# Fitting a minibinder to an Eikenella adhesin

How does a small helical protein cover a surface where oily rings lie among hydroxyls, charges and exposed backbone? Burying the rings is favourable, but polar groups stripped of water need new hydrogen-bond partners. That is the problem posed by this site on a surface-adhesin E family protein from Eikenella.

Target: MKKYIFIVLLIGMAAFAQAQTNRWKPIYTDDKGTTTYIDTRTASRNGVWSILVGNNSNYNPNENTGGSYAKIHMRIKCRQRQFATTFFAFYDEEQGERVLRNQGNTAIFHDVIPDSEAERMLEYICRRYR

Starting binder: SSPENEAERQRLLRELSETKGKLAEALAELEAAEAADKGGDPEIEAKIDALEAKIEALVEKILSLFAQIFNIPV

Computed backbone of the complex, before any changes:
């Protein structure tokens, strides 16, 4: 009885973890091993939440694991091909979360440079969230 | 990525690290000034205003540096 319950729970836990894991979509891992995630539940053609996880971190945003990460909000102007970073938070296991926020309307927009991560993000968002 | 793009990435990362250090210093100075502020001392109040303005500028610079790094061709 308990032996078979343990096996069923392990199988169920794996299936449950898989079912919970769709909100944060990995869209790119750079040559330094930093993975960029986007929040598919709140993304729009006007902006996106992103999480960056370095190669030295075990953080997985879909499983809320331990580890260091950065969280960024970006505003996007699809027609103009411009973007701005308007929010930044860094989480470190030792120091906790540190939050930096732009004061509303002061965001500085940049023209997207071809072949950049910014271009990849903008095209992903603008194709999916017209 | 080209050697020029990697050099620019490293330059921006160094500037980001330096700017984060300046922000940490300004935040510590603001905390100390706020703890000393009992109200009615215009010199302390002016220092707080200056620190808040400096912190806002440092945050804007950090956010812009992140955007610039994200905008480097790969």

The binder has 74 residues, with two helices and a short tail. Each variant edits the running best, initially this design. All structures and effects on binding here are computed, not measured.

## 1. Phe66 to Asn

Would Phe66 to Asn, in the second helix, be an upgrade? No, it is a large predicted downgrade. The original ring rests against target Ile72 and Phe88, and the variant has no reliable placement. A small polar amide probably suits that oily patch poorly.

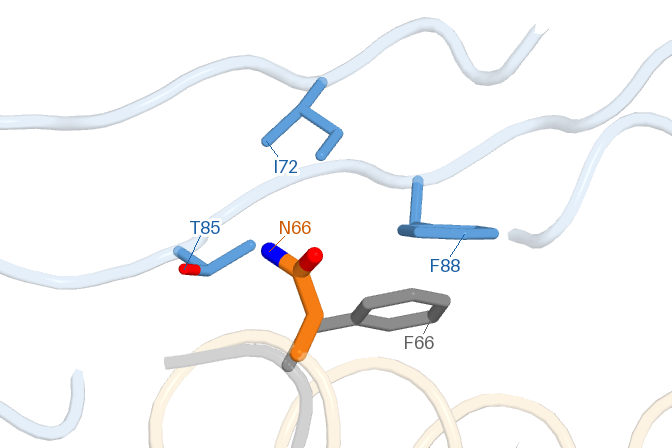
Phe66 to Asn, with the old side chain gray, the new one orange, and target Ile72, Thr85 and Phe88 blue. Here and below, any dashes link polar atoms that lie close in one sampled model; the text goes by what most predictions agree on, which may be fewer bonds.

## 2. Positions 60, 67, 70 and 74

Are Glu60 to Trp, Ala67 to Gln, Phe70 to Arg and Val74 to Glu together a gain or a loss? A large predicted loss, with no dependable pose. Ala67 originally meets target Phe83, while Phe70 lies against a patch including target Met74 and Met121. Long polar replacements may fit badly there, though no edit is isolated.

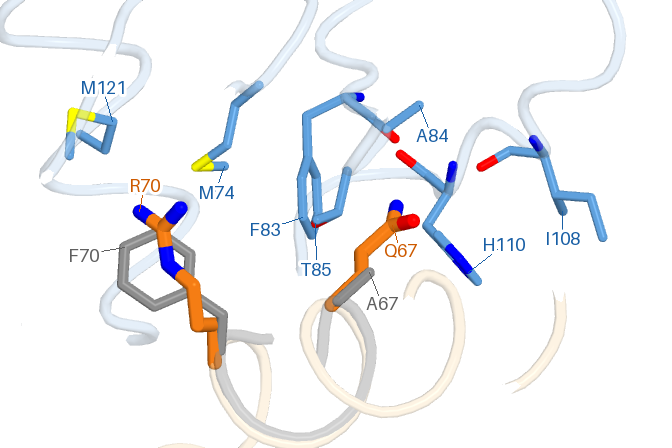
Phe70 to Arg and Ala67 to Gln, overlaid on the earlier pose near target Met74, Phe83 and Met121.

## 3. Positions 6, 27, 71 and 74

What follows from Glu6 to Leu, Leu27 to Ala, Asn71 to Asp and Val74 to Ala? Sharply reduced predicted binding, and no convincing placement. Asn71, ending the second helix, hydrogen-bonds to target Ser116 and the backbone of Asp111 and Ile113. Aspartate cannot donate such bonds, making it a plausible culprit among the four.

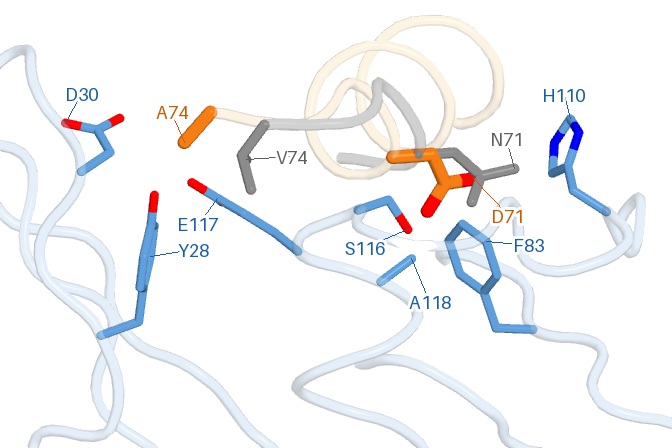
Asn71 to Asp and Val74 to Ala, overlaid on the earlier pose near target Tyr28, Phe83 and Ser116.

## 4. Positions 56, 60, 66 and 70

Does combining Glu56 to Lys, Glu60 to Gly, Phe66 to Val and Phe70 to Leu favour binding? It does in the prediction, and all four second-helix edits are carried forward.

Val66 still reaches target Phe88. Leu70 keeps the backbone hydrogen bonds to target Glu117 and Ala118 but leaves the methionines. Lys56 gives up target Gln103, and Gly60 has no lasting contact. Smaller hydrophobic side chains may let the helix settle more comfortably, but the credit belongs to the set.

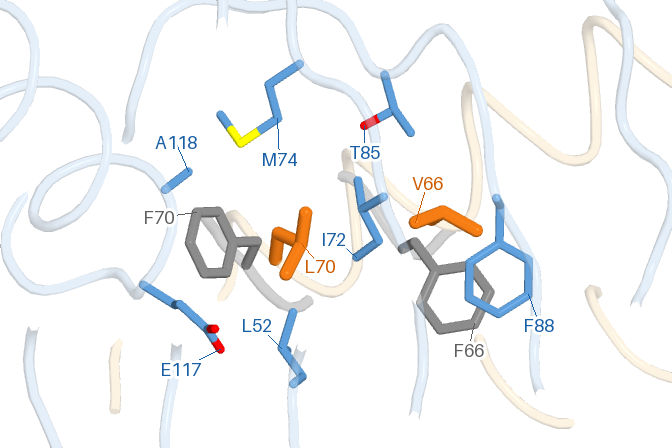
Phe70 to Leu and Phe66 to Val near target Ile72, Phe88, Glu117 and Ala118.

## 5. Val59 to Ser

Does Val59 to Ser give the target a stronger partner? No, a roughly equivalent one is predicted, so valine stays. In the current pose either residue meets target Gln103, a polar neighbour that apparently accepts both.

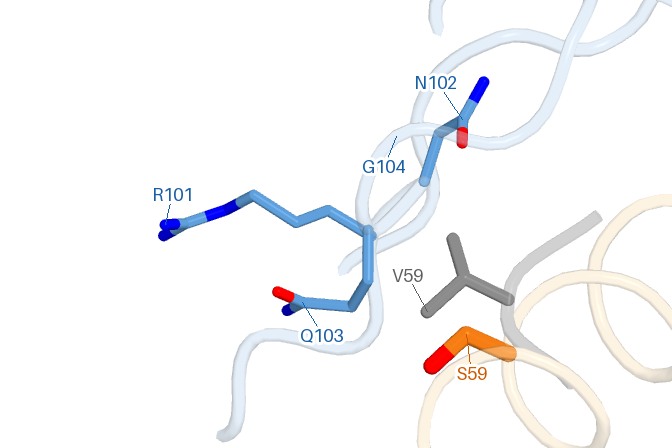
Val59 to Ser beside target Asn102 and Gln103.

## 6. Ala67 to Gly

Suppose we try Ala67 to Gly: is that an upgrade? No, the prediction is more of a wash, and alanine stays. Removing the methyl loosens contact with target Phe83, Thr85 and His110. Binder Ser64 may compensate by touching target Ile108 and bonding through its backbone to His110.

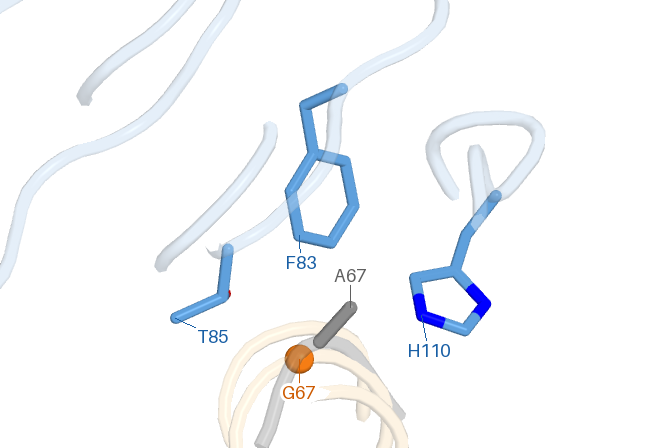
Ala67 to Gly near target Phe83, Thr85 and His110.

## 7. Leu63 to Lys

Would Leu63 to Lys be a gain or a loss? A heavy computed loss. Leucine lies along the target strand from Thr85 to Phe87 and touches Asn102. Lysine bonds to the backbone of target Thr86 and reaches Phe88, but binder Val66 loses that ring. One hydrogen bond probably cannot repay partly burying a charge.

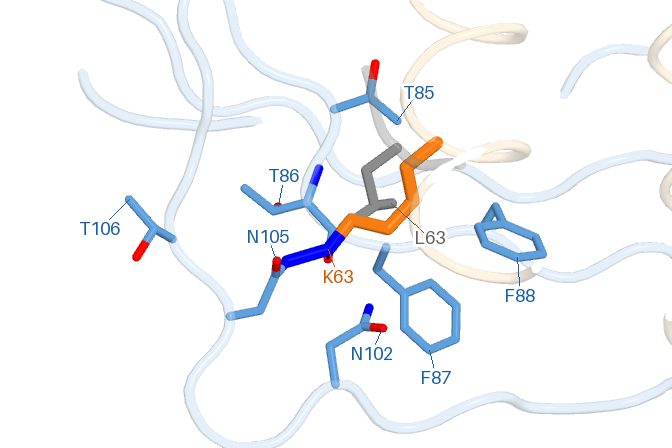
Leu63 to Lys along target Thr85, Thr86, Phe87 and Phe88.

## 8. Leu70 to Val

What does Leu70 to Val do to binding? It reduces it, in the model. The backbone bonds to target Glu117 and Ala118 survive, while side-chain contact moves from Glu117 to Phe83. Valine is shorter and branches nearer the backbone, which may suit this helical position less well.

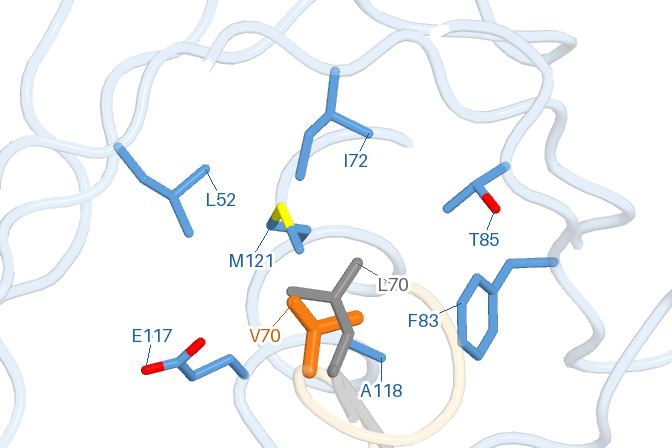
Leu70 to Val near target Phe83, Glu117 and Ala118.

## 9. Glu6 to Asp

Does Glu6 to Asp, in the first helix, favour or disfavour binding? It is predicted to do neither, and is not kept. A glancing contact with target Lys32 becomes a salt bridge, but such pairs often earn little where water competes.

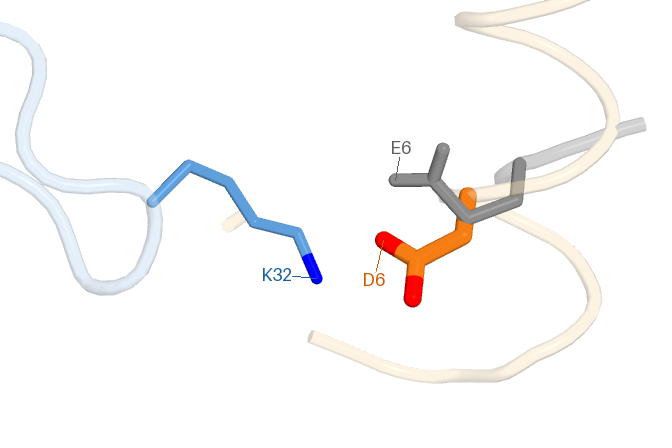
Glu6 to Asp beside target Lys32.

## 10. Ala67 to Ser

Does Ala67 to Ser make a stronger partner? No, a much weaker one is predicted. Serine keeps target Phe83 and hydrogen-bonds to Thr85, but loses His110 as the pose shifts. Since glycine is tolerated, the trouble may be fitting a hydroxyl into a tight space.

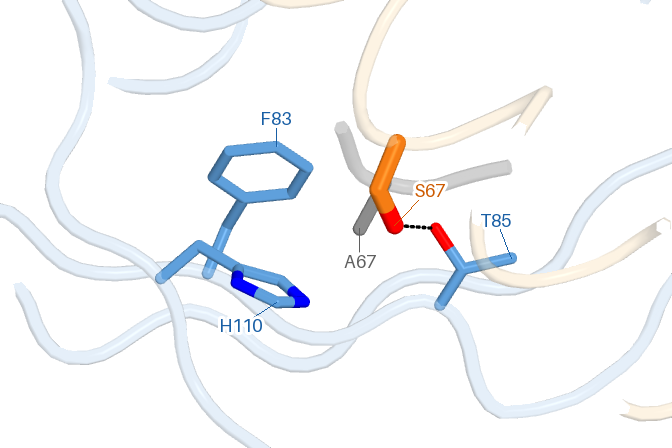
Ala67 to Ser among target Phe83, Thr85 and His110.

## 11. Positions 6, 64, 68 and 72

Would Glu6 to Arg, Ser64 to Asp, Gln68 to Asp and Ile72 to Asp be an upgrade? No, a steep predicted downgrade, without a trustworthy pose. The original residues only graze the target, so lost contacts explain little. Repulsion is possible: Arg6 would be near target Lys32, and Asp72 near target Glu117.

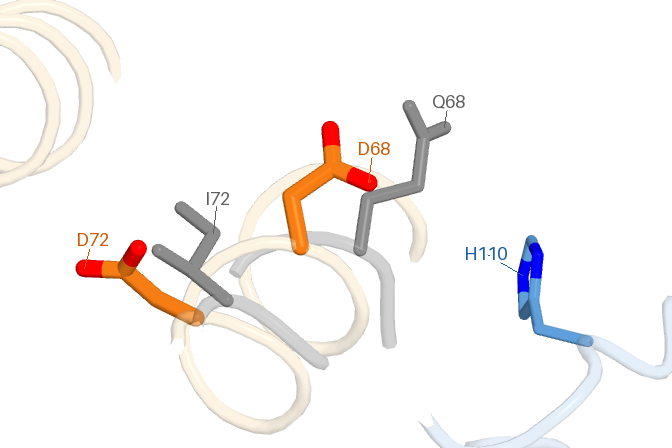
Ile72 to Asp and Gln68 to Asp, with target His110.

## 12. Positions 6, 64, 66 and 70

Do Glu6 to Arg, Ser64 to Gln, Val66 to Ser and Leu70 to Arg add up to a gain or a loss? A modelled loss. The binder docks differently, with Arg70 forming a salt bridge to target Glu93. That seemingly fails to replace position 70's backbone bonds and Val66's contact with target Phe88, though the edits cannot be separated.

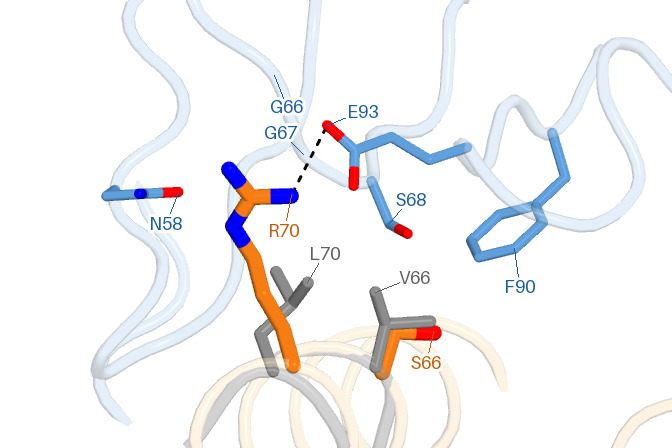
Leu70 to Arg and Val66 to Ser near target Ser68, Phe90 and Glu93, with the old binder overlaid on the new pose.

## 13. Positions 6, 66, 73 and 74

What is the consequence of Glu6 to Tyr, Val66 to Gln, Pro73 to His and Val74 to Glu? Reduced predicted binding. In another altered pose, Gln66 bonds to target Ser68 instead of covering Phe88, and the tail releases target Ile113 and Asp115. Either loss could matter.

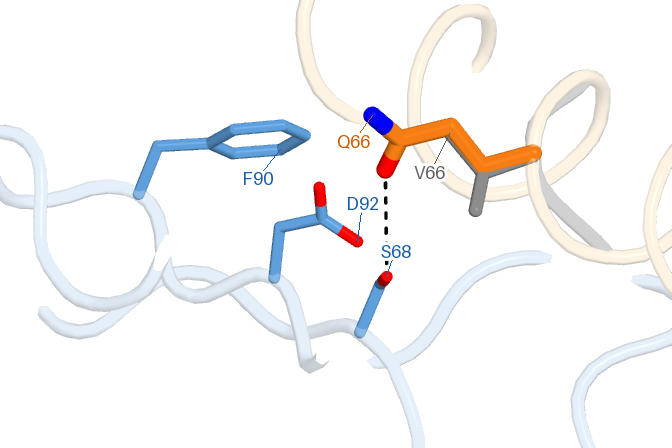
Val66 to Gln near target Ser68, Phe90 and Asp92, with the old binder overlaid on the new pose.

## 14. Leu70 to Pro

Does Leu70 to Pro favour binding? It strongly disfavours it in the prediction. The pose changes, and the backbone bonds to target Glu117 and Ala118 vanish. Proline lacks a backbone NH and probably distorts the helix end.

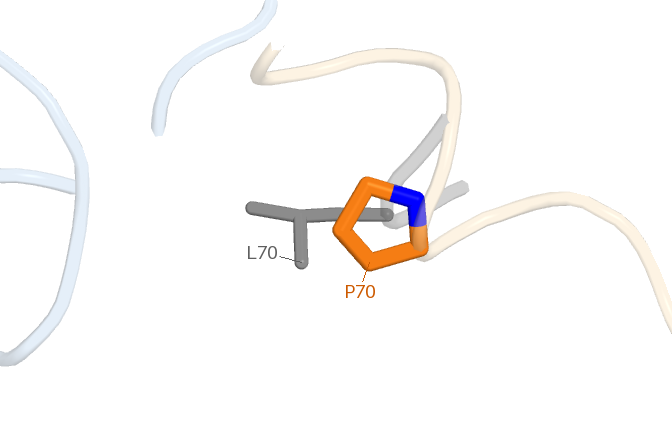
Leu70 to Pro, with the old binder overlaid on the new pose and no target residue close enough to draw.

## 15. Leu63 to His

Does Leu63 to His give the target a stronger partner? Yes, a far stronger one is predicted, and it becomes the running best.

Histidine lies against target Thr85 through Phe88 and hydrogen-bonds to both the side chain and backbone of Thr85. Unlike lysine, it can readily stay neutral, so it may satisfy this partly polar strand without burying a charge. The pose also shifts, letting binder Glu6 bond to target Tyr28 and the backbone of Asp31, despite that aspartate's like charge.

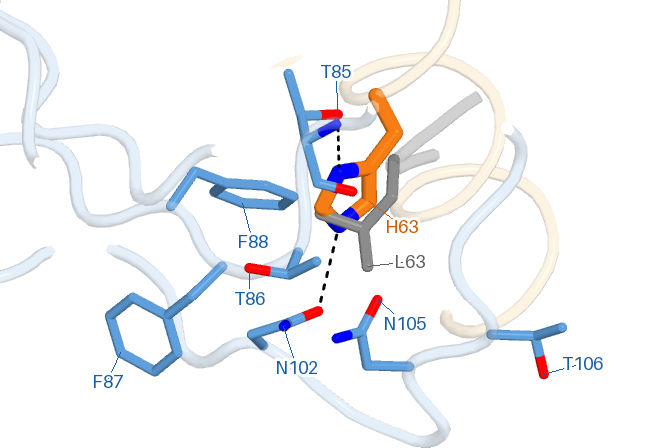
Leu63 to His along target Thr85, Thr86, Phe87 and Phe88.

## 16. Val74 to Gln

Is Val74 to Gln, at the tail's tip, an upgrade? No, a predicted downgrade. Glutamine keeps target Tyr28 and the backbone bond to Asp115, trading contact with Ser116 for a hydrogen bond to Arg120. Compact valine may fit better than a flexible amide.

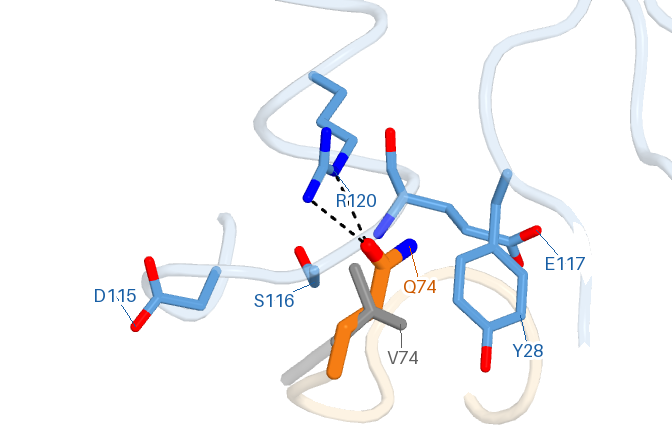
Val74 to Gln near target Tyr28, Asp115, Ser116 and Arg120.

## 17. Ile55 to Thr

Would Ile55 to Thr be a gain or a loss? Neither, as computed, so isoleucine stays. This second-helix residue only brushes target Gln103, and threonine makes no lasting contact, so little seems at stake.

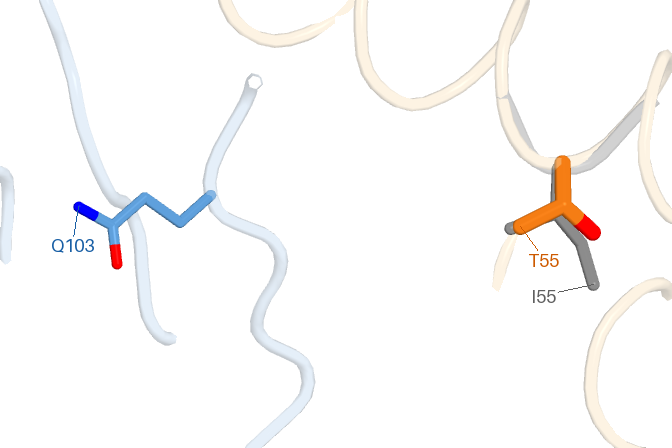
Ile55 to Thr near target Gln103.

## 18. Asn71 to Gln

How does Asn71 to Gln affect binding? Predicted binding is essentially unaltered, and asparagine stays. The longer amide loses the bond to target Ser116 but still bonds to the backbone of Asp111 and Ile113, suggesting those partners matter more.

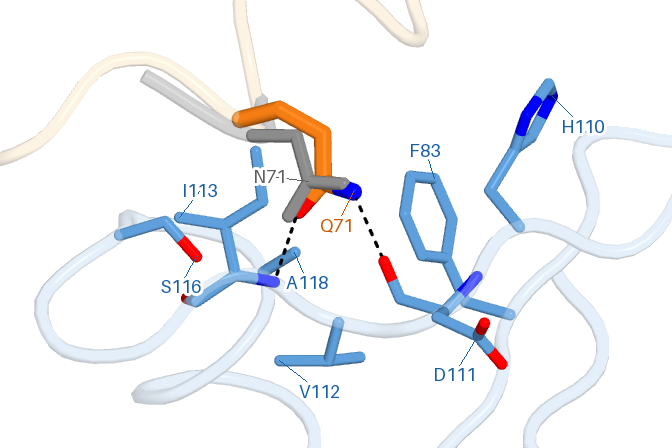
Asn71 to Gln near target Asp111, Ile113 and Ser116.

## 19. Lys20 to Ala

Does Lys20 to Ala, in the first helix, favour or disfavour binding? Neither in the model, and lysine stays. Both residues touch target Phe90, so the charge and long chain appear dispensable.

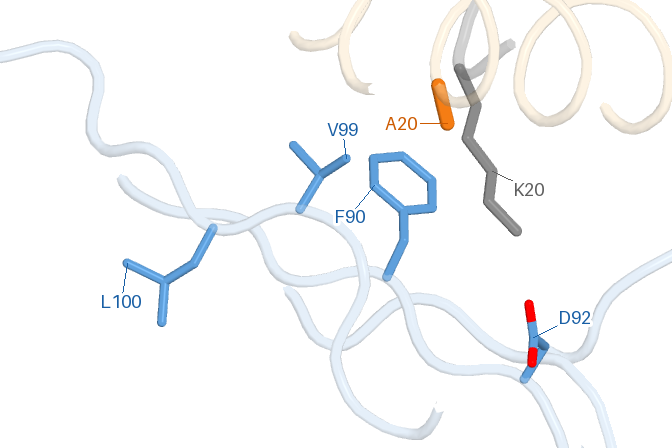
Lys20 to Ala near target Phe90 and Asp92.

## What this target wants

The best design is variant 15, predicted to bind far better than the start. It carries Glu56 to Lys, Glu60 to Gly, Leu63 to His, Phe66 to Val and Phe70 to Leu.

Final binder: SSPENEAERQRLLRELSETKGKLAEALAELEAAEAADKGGDPEIEAKIDALEAKIKALVGKIHSLVAQILNIPV

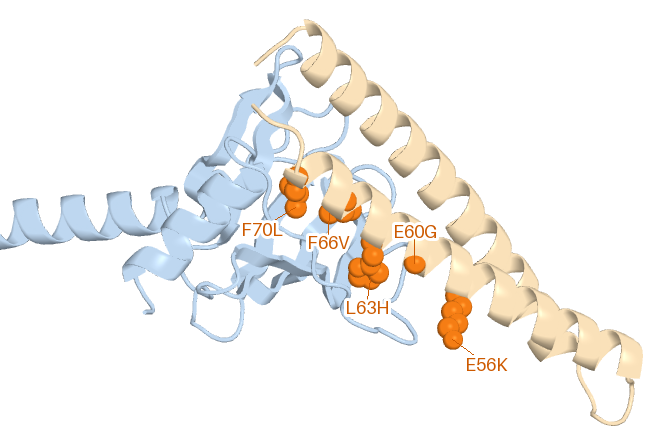
The final complex, with the target pale blue, the binder pale orange and side chains changed from the start as orange spheres.

The predictions favour an interface built on the second helix. Position 63 does best with histidine, which combines packing with hydrogen bonds to target Thr85. Modest hydrophobic side chains suit 66 and 70, with leucine preferred to valine at 70. Position 67 favours alanine or glycine, and 71 an amide that can bond to the target's backbone. In the tail, valine beats glutamine at 74. The first helix adds contacts with target Asp30, Leu52, Phe90 and Leu100, and the single edits at binder positions 6, 20, 55 and 59 change little.

The predictions disfavour lysine at 63, asparagine at 66, serine at 67 and proline at 70. Combined edits warn, less specifically, against other polar residues at 66 and added charges around the helix end and tail. A new hydrogen bond or salt bridge is not enough by itself: it appears to help most when the packing around it survives.